# Editing an antibody Fv against a cyanobacterial HPt domain

The antibody Fv covered a mostly helical surface on an HPt domain-containing protein from Cyanophyceae, where aromatic and aliphatic side chains lay alongside histidines, glycines and charged residues. All structures and binding changes described here came from a structure prediction model, and none was measured in the lab.

Target sequence: MSSNIPINLEYLNQISDGDEEFELELLNLFIEDAKQHLAVAEAAIKTQDFKTLEREAHHIKGSSGNVGAQTMQTVAYALEQQSLKQSLEEVPEKIESLKSYLQEIEVFVANR

Starting design: VH: QVQLQQSGTELKKPGASVKISCKATGYTLTFQMIEWIKQRPGHGLEWIGEIFLGLGFTNYNENFKGKATFTANTSSNTVYMQLSSLTSEDSAVYYCARGFFAQYFDYWGQGTLVTVSA VL: DIVMTQSQKFMSTSVGDRVSVTCKASQNLFNDLAWYQEKPGQSPKTLIYSVTPRGSGVPDRFTGSASGTDFTLTITNVQSEDLAEYFCQQASSLPYTFGGGTKLEIK

Predicted complex (target, then binder):
Amino acid sequence: MSSNIPINLEYLNQISDGDEEFELELLNLFIEDAKQHLAVAEAAIKTQDFKTLEREAHHIKGSSGNVGAQTMQTVAYALEQQSLKQSLEEVPEKIESLKSYLQEIEVFVANR
Amino acid sequence: QVQLQQSGTELKKPGASVKISCKATGYTLTFQMIEWIKQRPGHGLEWIGEIFLGLGFTNYNENFKGKATFTANTSSNTVYMQLSSLTSEDSAVYYCARGFFAQYFDYWGQGTLVTVSA
Amino acid sequence: DIVMTQSQKFMSTSVGDRVSVTCKASQNLFNDLAWYQEKPGQSPKTLIYSVTPRGSGVPDRFTGSASGTDFTLTITNVQSEDLAEYFCQQASSLPYTFGGGTKLEIK
Repeated sequence: MSSNIPINLEYLNQISDGDEEFELELLNLFIEDAKQHLAVAEAAIKTQDFKTLEREAHHIKGSSGNVGAQTMQTVAYALEQQSLKQSLEEVPEKIESLKSYLQEIEVFVANR
Repeated sequence: QVQLQQSGTELKKPGASVKISCKATGYTLTFQMIEWIKQRPGHGLEWIGEIFLGLGFTNYNENFKGKATFTANTSSNTVYMQLSSLTSEDSAVYYCARGFFAQYFDYWGQGTLVTVSA
Repeated sequence: DIVMTQSQKFMSTSVGDRVSVTCKASQNLFNDLAWYQEKPGQSPKTLIYSVTPRGSGVPDRFTGSASGTDFTLTITNVQSEDLAEYFCQQASSLPYTFGGGTKLEIK
């Protein structure tokens, strides 16, 4: 159905050496990891804990890049930069974008 | 299959610079986070920094800002680390490694020994 | 910076034994901890990611665990090829940091 997910599938195929089962396992680990860190980031907004927000954004940036989720990586990078400036500008919107991309990846994995 | 091939041993005098190459085979570097790690006997492993060519990100450990500079040549599928103003404390084995998942390092190059002596 | 402490610098064991390598973090890592094996003359190899998942080709006699900020790599039925130095690494915050290493010798 929809194949326009925020994952570079060619890249994912390269890092998995073409092992489709490993690709799906990696995406499932990424989904679970990203959900946990995103929840911590969201809570950090409420207390204006910019140090935690930076840490969580950096983590999501790295894991997103490593699985080929380049769009998520870009949003997480921007989130990290806002945290470094101690600014909440556009932070809630960036969090919601990450959630939306993650949901798209979940649907993709579930339909495989 | 991923392989990272590093340039060979370097012998340098204090004050010089050195440029270490890390050539990837089995994939295109522009989709990869490449990490650099320093290993000295008695000082363990130190993360130097990382480069992701696809979006132009670099991050440096604060201890290596001004010391290390990352560059890349996408046509040759190679990244480089330059170390400037060498001192004896820069004598070490330097690794490039593939970033994996939550910033772990799943494939390492063979290492490049840099020796700085007067 | 997060300090990773491996208090045992050297350990000696015999084939068939069970050994545990420990690593303590200076703050909460959640599950952002990996273990590496560096055999003599070889580059480091990833054994364990995210506290428990094993890397490709890693025997199930290598297991990871955690209790708070205390992390353990357990090797059961130790084999002669397990002669190596073992490092922990945190991936929770920049800069990424490593433990000082534990050298395991096999009799």

Binder residues are marked HC (heavy chain) or LC (light chain). Numbering runs sequentially along each chain rather than following an antibody scheme.

## 1. HC Gly99 to Tyr

Changing HC Gly99 to Tyr in CDR-H3 lowered predicted affinity, so the starting design was retained. The glycine had only grazed target Asn66, and the mutant could not be placed reliably. There was probably no room for a large ring at this position.

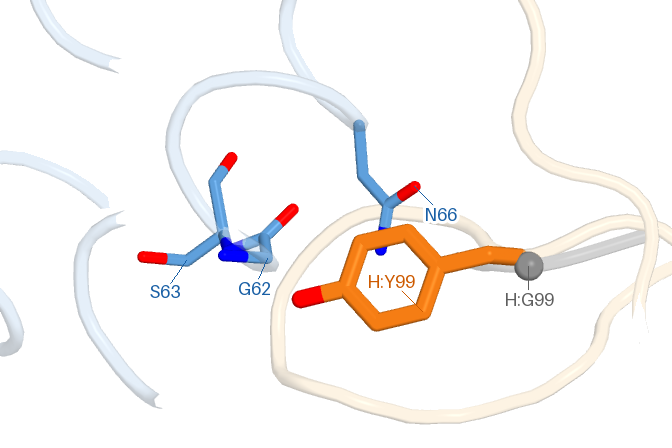
HC Gly99 to Tyr, laid onto the earlier design's pose near target Gly62, Ser63 and Asn66, with the old side chain gray, the new one orange and target residues blue. Only one of the repeated predictions is pictured each time, with dashes for its possible hydrogen bonds; the text counts only contacts that most of the models share.

## 2. HC Phe52 to Tyr, Phe57 to Ser and Gln103 to Phe; LC Ser92 to Phe

This mutant combined HC Phe52 to Tyr and Phe57 to Ser (CDR-H2), HC Gln103 to Phe (CDR-H3) and LC Ser92 to Phe (CDR-L3). Predicted affinity rose, and all four edits were carried forward.

HC Phe103 kept the glutamine's contact with target Gly62 and also reached His58 and His59. LC Phe92 lay against target Arg55, which the serine had hardly reached. HC residue 52 moved from target Gln73 to Lys61, while HC residue 57 stayed against target Tyr77. Elsewhere, HC Glu50 gained a hydrogen bond to target His58, and HC Phe31 lost its backbone bond to target Tyr11. Aromatic rings sit well against histidine and arginine, which may explain the gain, but no edit was tested alone.

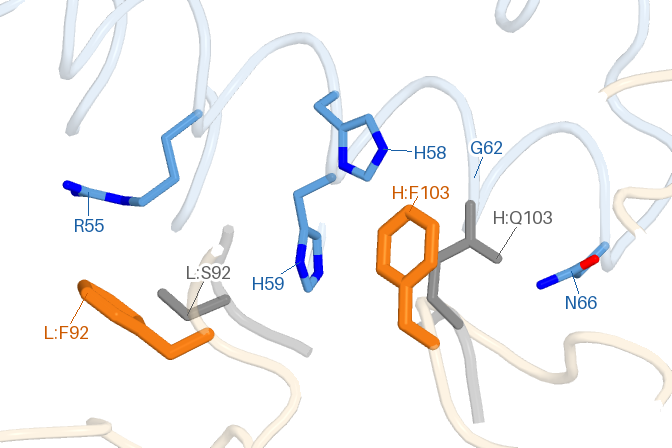
HC Gln103 to Phe and LC Ser92 to Phe, with target Arg55, His58, His59 and Gly62.

## 3. HC Gln32 to Phe and Ala102 to Pro

With HC Gln32 to Phe (CDR-H1) and Ala102 to Pro (CDR-H3), the Fv was less likely to bind, by the model, and neither edit was kept. The glutamine had hydrogen-bonded to target Tyr11, and the alanine had touched target His59. The mutant's placement was uncertain, and the two effects could not be separated.

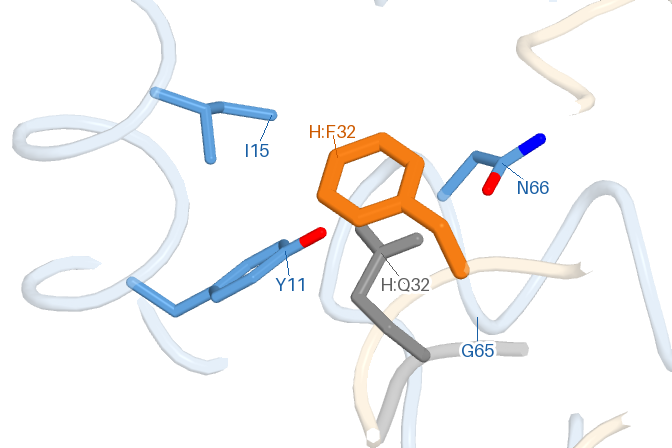
HC Gln32 to Phe, with target Tyr11, Ile15, Gly65 and Asn66.

## 4. HC Phe100 to Thr

Predicted affinity fell sharply on changing HC Phe100 to Thr, and the edit was dropped. This CDR-H3 ring had rested on target Phe22 and Leu26, and without it the model found no dependable binding mode. A small, polar threonine probably could not cover that hydrophobic patch.

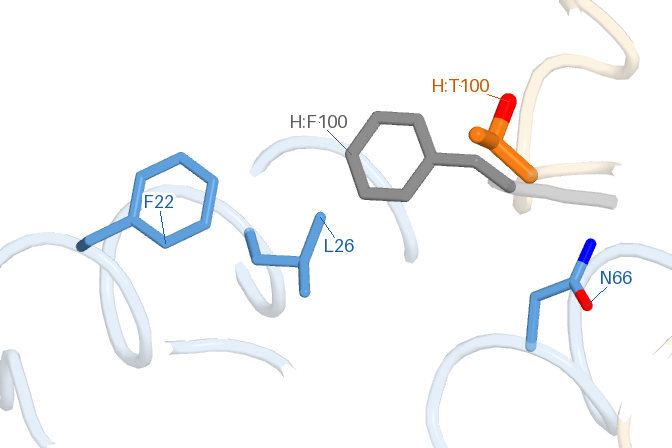
HC Phe100 to Thr, with target Phe22, Leu26 and Asn66.

## 5. LC Ser93 to Thr

LC Ser93 to Thr in CDR-L3 left predicted affinity essentially unchanged, so serine stayed. Both small hydroxyl side chains lay against target Arg55. A backbone hydrogen bond appeared between HC Thr28 and target Gln14 without evident benefit.

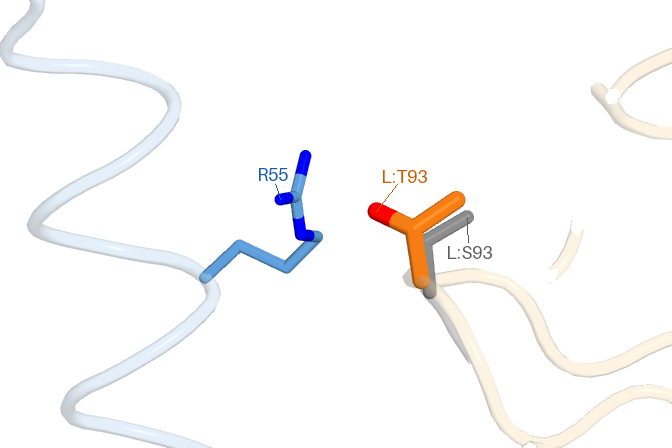
LC Ser93 to Thr beside target Arg55.

## 6. HC Gln32 to Phe

Made alone, HC Gln32 to Phe lowered predicted affinity and was discarded. The ring touched target Tyr11, Ile15 and Asn66 but could not keep the hydrogen bond to Tyr11. Among other rearrangements, HC Phe100 lost target Phe22, suggesting that the added bulk disturbed neighboring packing.

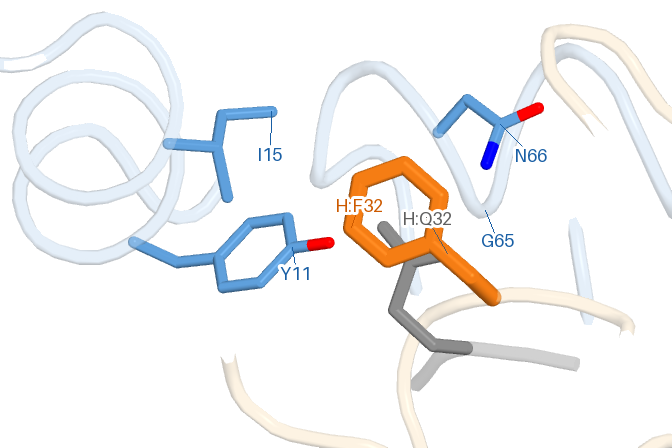
HC Gln32 to Phe among target Tyr11, Ile15, Gly65 and Asn66.

## 7. LC Ser93 to Asp

Changing LC Ser93 to Asp raised predicted affinity and gave the best design so far. The aspartate stayed against target Arg55, while HC Ala102 lost contact with target His59. Since neutral threonine had made no difference, a negative charge near the arginine was the likely advantage, although no salt bridge was seen.

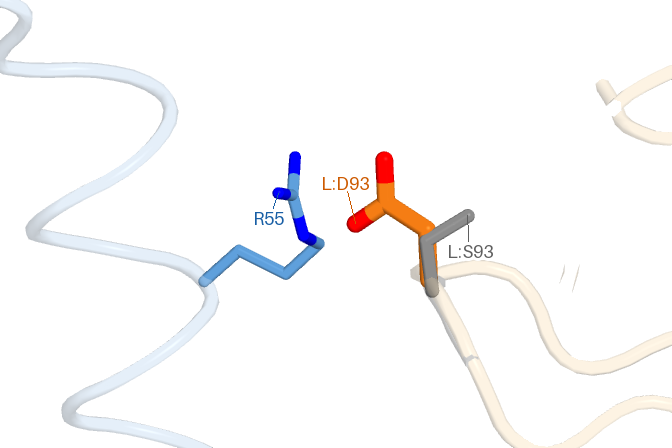
LC Ser93 to Asp beside target Arg55.

## 8. HC Thr28 to Asp, Gln32 to Phe and Ser57 to Lys; LC Gly55 to Ala

Together, HC Thr28 to Asp, Gln32 to Phe and Ser57 to Lys, plus LC Gly55 to Ala, made binding far less likely, by the model. None was kept. The original HC residues had hydrogen-bonded to target Gln14, hydrogen-bonded to Tyr11 and touched Tyr77, respectively, whereas LC Gly55 in CDR-L2 had no consistent partner. The mutant gave no trustworthy complex. HC Phe32 had already been unfavorable alone, but the share of the other edits was unknown.

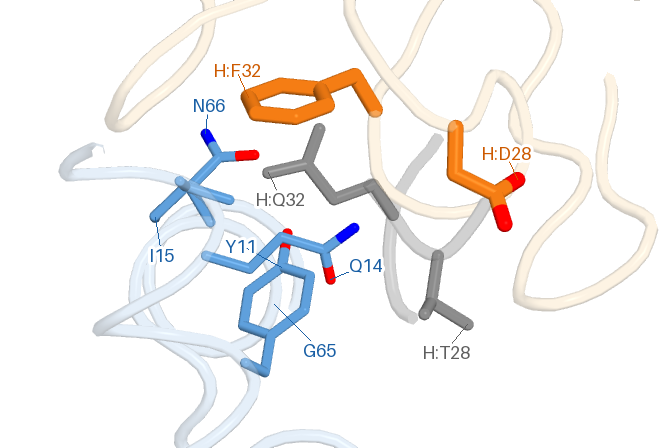
HC Gln32 to Phe and Thr28 to Asp, with target Tyr11, Gln14, Ile15 and Asn66.

## 9. LC Asp32 to Glu

Predicted affinity rose with LC Asp32 to Glu in CDR-L1, and the edit was carried forward. The aspartate had sat near the like charge of target Asp33, whereas the glutamate hydrogen-bonded to target His37. One extra methylene apparently let the carboxylate trade repulsion for a polar partner. HC Arg98 also gained a hydrogen bond to target Tyr11, while HC Phe101 lost its backbone bond to target Asn66.

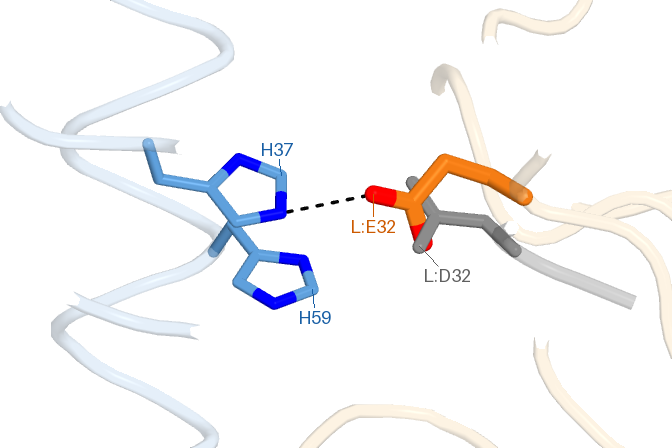
LC Asp32 to Glu, with target His37 and His59.

## 10. HC Tyr27 to Ser

HC Tyr27 to Ser in CDR-H1 reduced predicted affinity, and tyrosine was retained. Its ring had spanned target Tyr11 and Ile15, but serine reached only Tyr11. The lost hydrophobic cover probably outweighed a new contact between HC Phe31 and target Gly65.

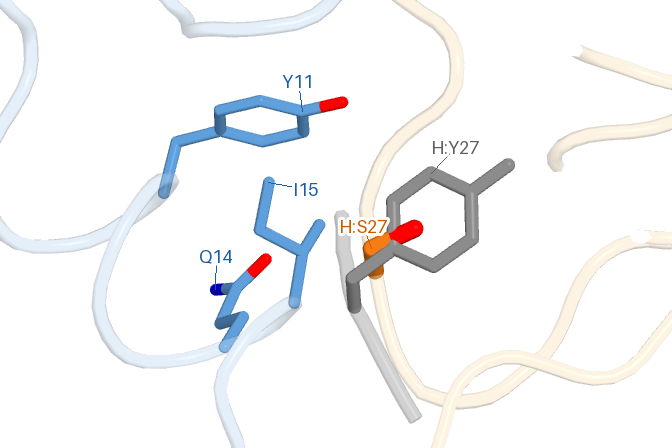
HC Tyr27 to Ser, with target Tyr11, Gln14 and Ile15.

## 11. HC Ile34 to Met; LC Val51 to Ala

The mutant pairing HC Ile34 to Met (CDR-H1) with LC Val51 to Ala (CDR-L2) was more likely to bind, by the model, and became the best design so far. Neither position consistently touched the target before or after, so the contacts did not explain the gain.

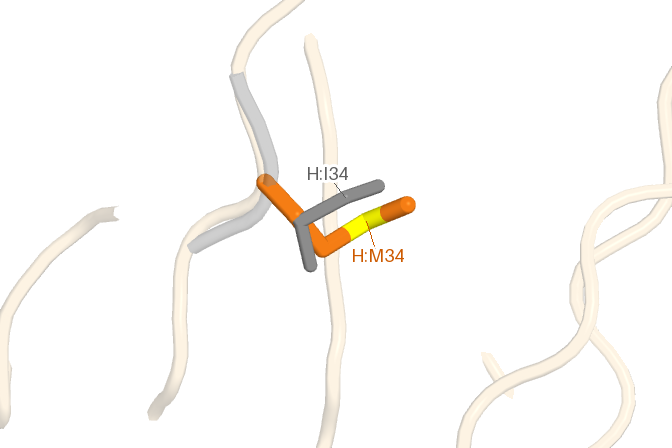
HC Ile34 to Met, with no target residue close enough to be drawn.

## 12. LC Phe30 to Gly

Changing LC Phe30 to Gly in CDR-L1 lowered predicted affinity, and the edit was not adopted. Neither residue had a lasting target contact. Some interactions formed elsewhere, but HC Val2 lost target Ile15, and HC Tyr27 and Arg98 lost their interactions with target Tyr11. The effect was presumably indirect, perhaps through a more flexible loop.

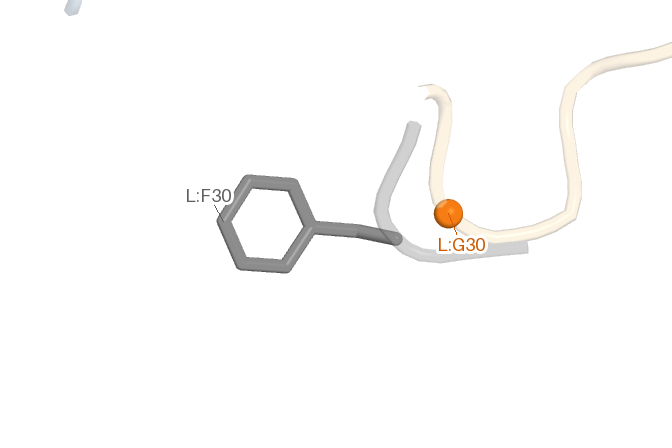
LC Phe30 to Gly, with no target residue near enough to show.

## 13. HC Gln32 to Phe

When HC Gln32 to Phe was repeated on the best design so far, predicted affinity fell steeply, and glutamine stayed. The ring met target Ile15 instead of Tyr11, the Fv shifted, and HC Val2 and Tyr27 lost their packing in that region. The glutamine had no hydrogen bond to target Tyr11 in this background, so crowding fitted the repeated losses better than a missing bond alone.

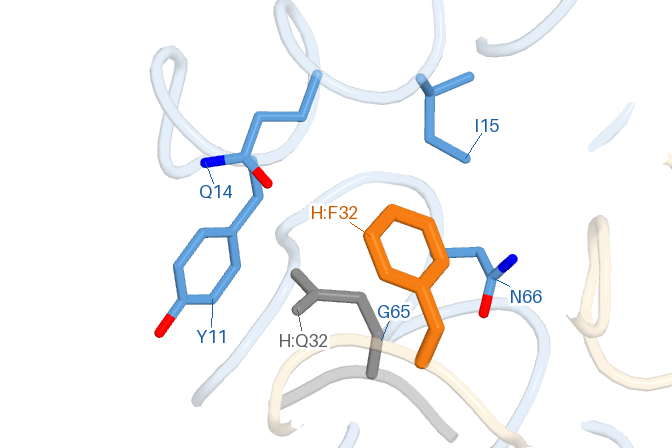
HC Gln32 to Phe, with target Tyr11, Gln14, Ile15 and Asn66.

## 14. HC Gly26 to Asn and Tyr52 to Phe; LC Tyr49 to Lys and Tyr96 to Phe

Combining HC Gly26 to Asn and Tyr52 to Phe with LC Tyr49 to Lys and Tyr96 to Phe lowered predicted affinity, and all were dropped. HC Phe52 still lay against target Lys61 and Gly62, and LC Phe96 (CDR-L3) against target His58, but each lost its hydrogen bond to that histidine. Glancing contacts also vanished between HC residue 26 (CDR-H1) and target Gln14 and Ile15, and between LC framework residue 49 and target Leu29. The missing hydroxyls were a plausible cause, though not an isolated one.

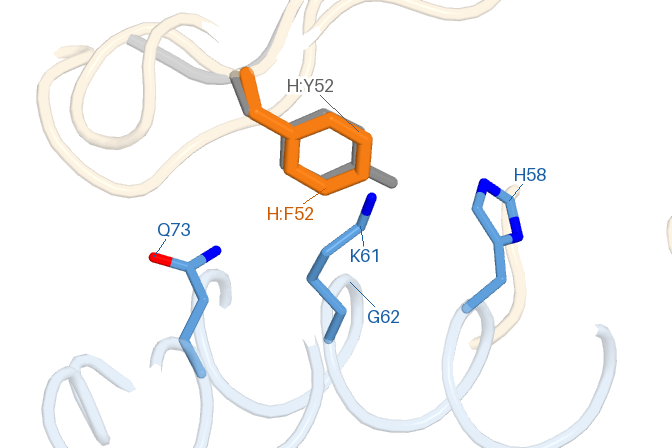
HC Tyr52 to Phe, with target His58, Lys61, Gly62 and Gln73.

## 15. HC Thr58 to Ser

After HC Thr58 to Ser in CDR-H2, predicted affinity stayed about level, and threonine was kept. Neither side chain engaged the target consistently.

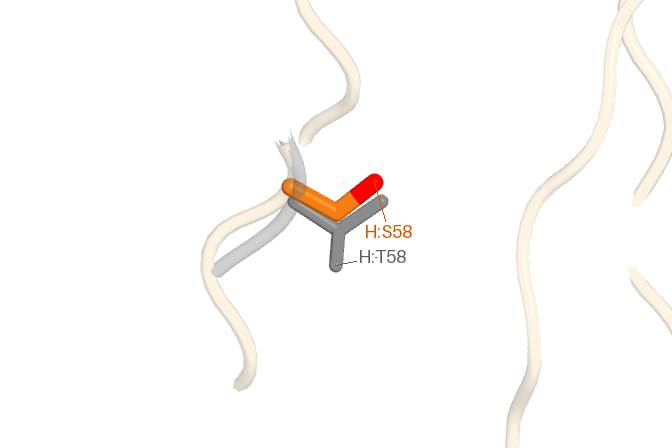
HC Thr58 to Ser, with no target residue in drawing range.

## The final design and what the target favored

Mutant 11 was the best overall, with a confidently modelled interface and far higher predicted affinity than the start. It carried HC Met34, Tyr52, Ser57 and Phe103, and LC Glu32, Ala51, Phe92 and Asp93.

Final design: VH: QVQLQQSGTELKKPGASVKISCKATGYTLTFQMMEWIKQRPGHGLEWIGEIYLGLGSTNYNENFKGKATFTANTSSNTVYMQLSSLTSEDSAVYYCARGFFAFYFDYWGQGTLVTVSA VL: DIVMTQSQKFMSTSVGDRVSVTCKASQNLFNELAWYQEKPGQSPKTLIYSATPRGSGVPDRFTGSASGTDFTLTITNVQSEDLAEYFCQQAFDLPYTFGGGTKLEIK

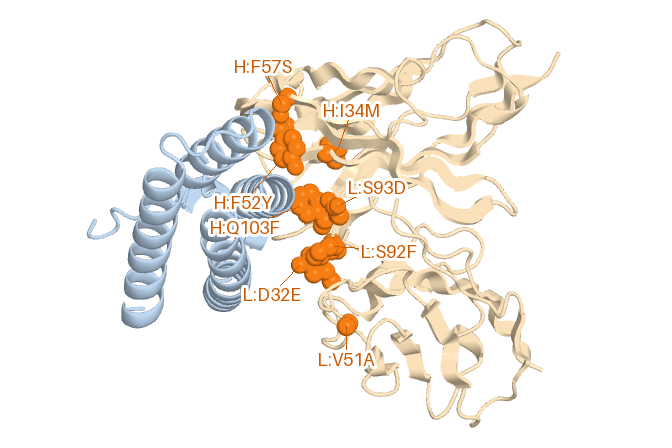
The final complex, with the target pale blue, the binder pale orange and side chains that differ from the start as orange spheres.

The predictions favored large aromatic side chains over the hydrophobic surface: HC Phe100 on target Ile15, Phe22 and Leu26, and HC Tyr27 on target Tyr11 and Ile15. HC Phe101 covered target Leu29 and Phe30 but was never varied. Around target His58 and Arg55, they favored rings at HC 103 and LC 92 and hydrogen-bonding tyrosines at HC 52 and LC 96, although that evidence came only from combined edits. Acidic residues were favored where they had a suitable partner, with LC Asp93 beside target Arg55 and LC Glu32 reaching target His37.

The predictions argued against bulky rings in place of HC Gln32 or Gly99, small polar replacements for HC Tyr27 or Phe100, and a short acidic side chain near target Asp33. They also disfavored glycine at LC 30, a reminder that positions without direct contacts could still matter.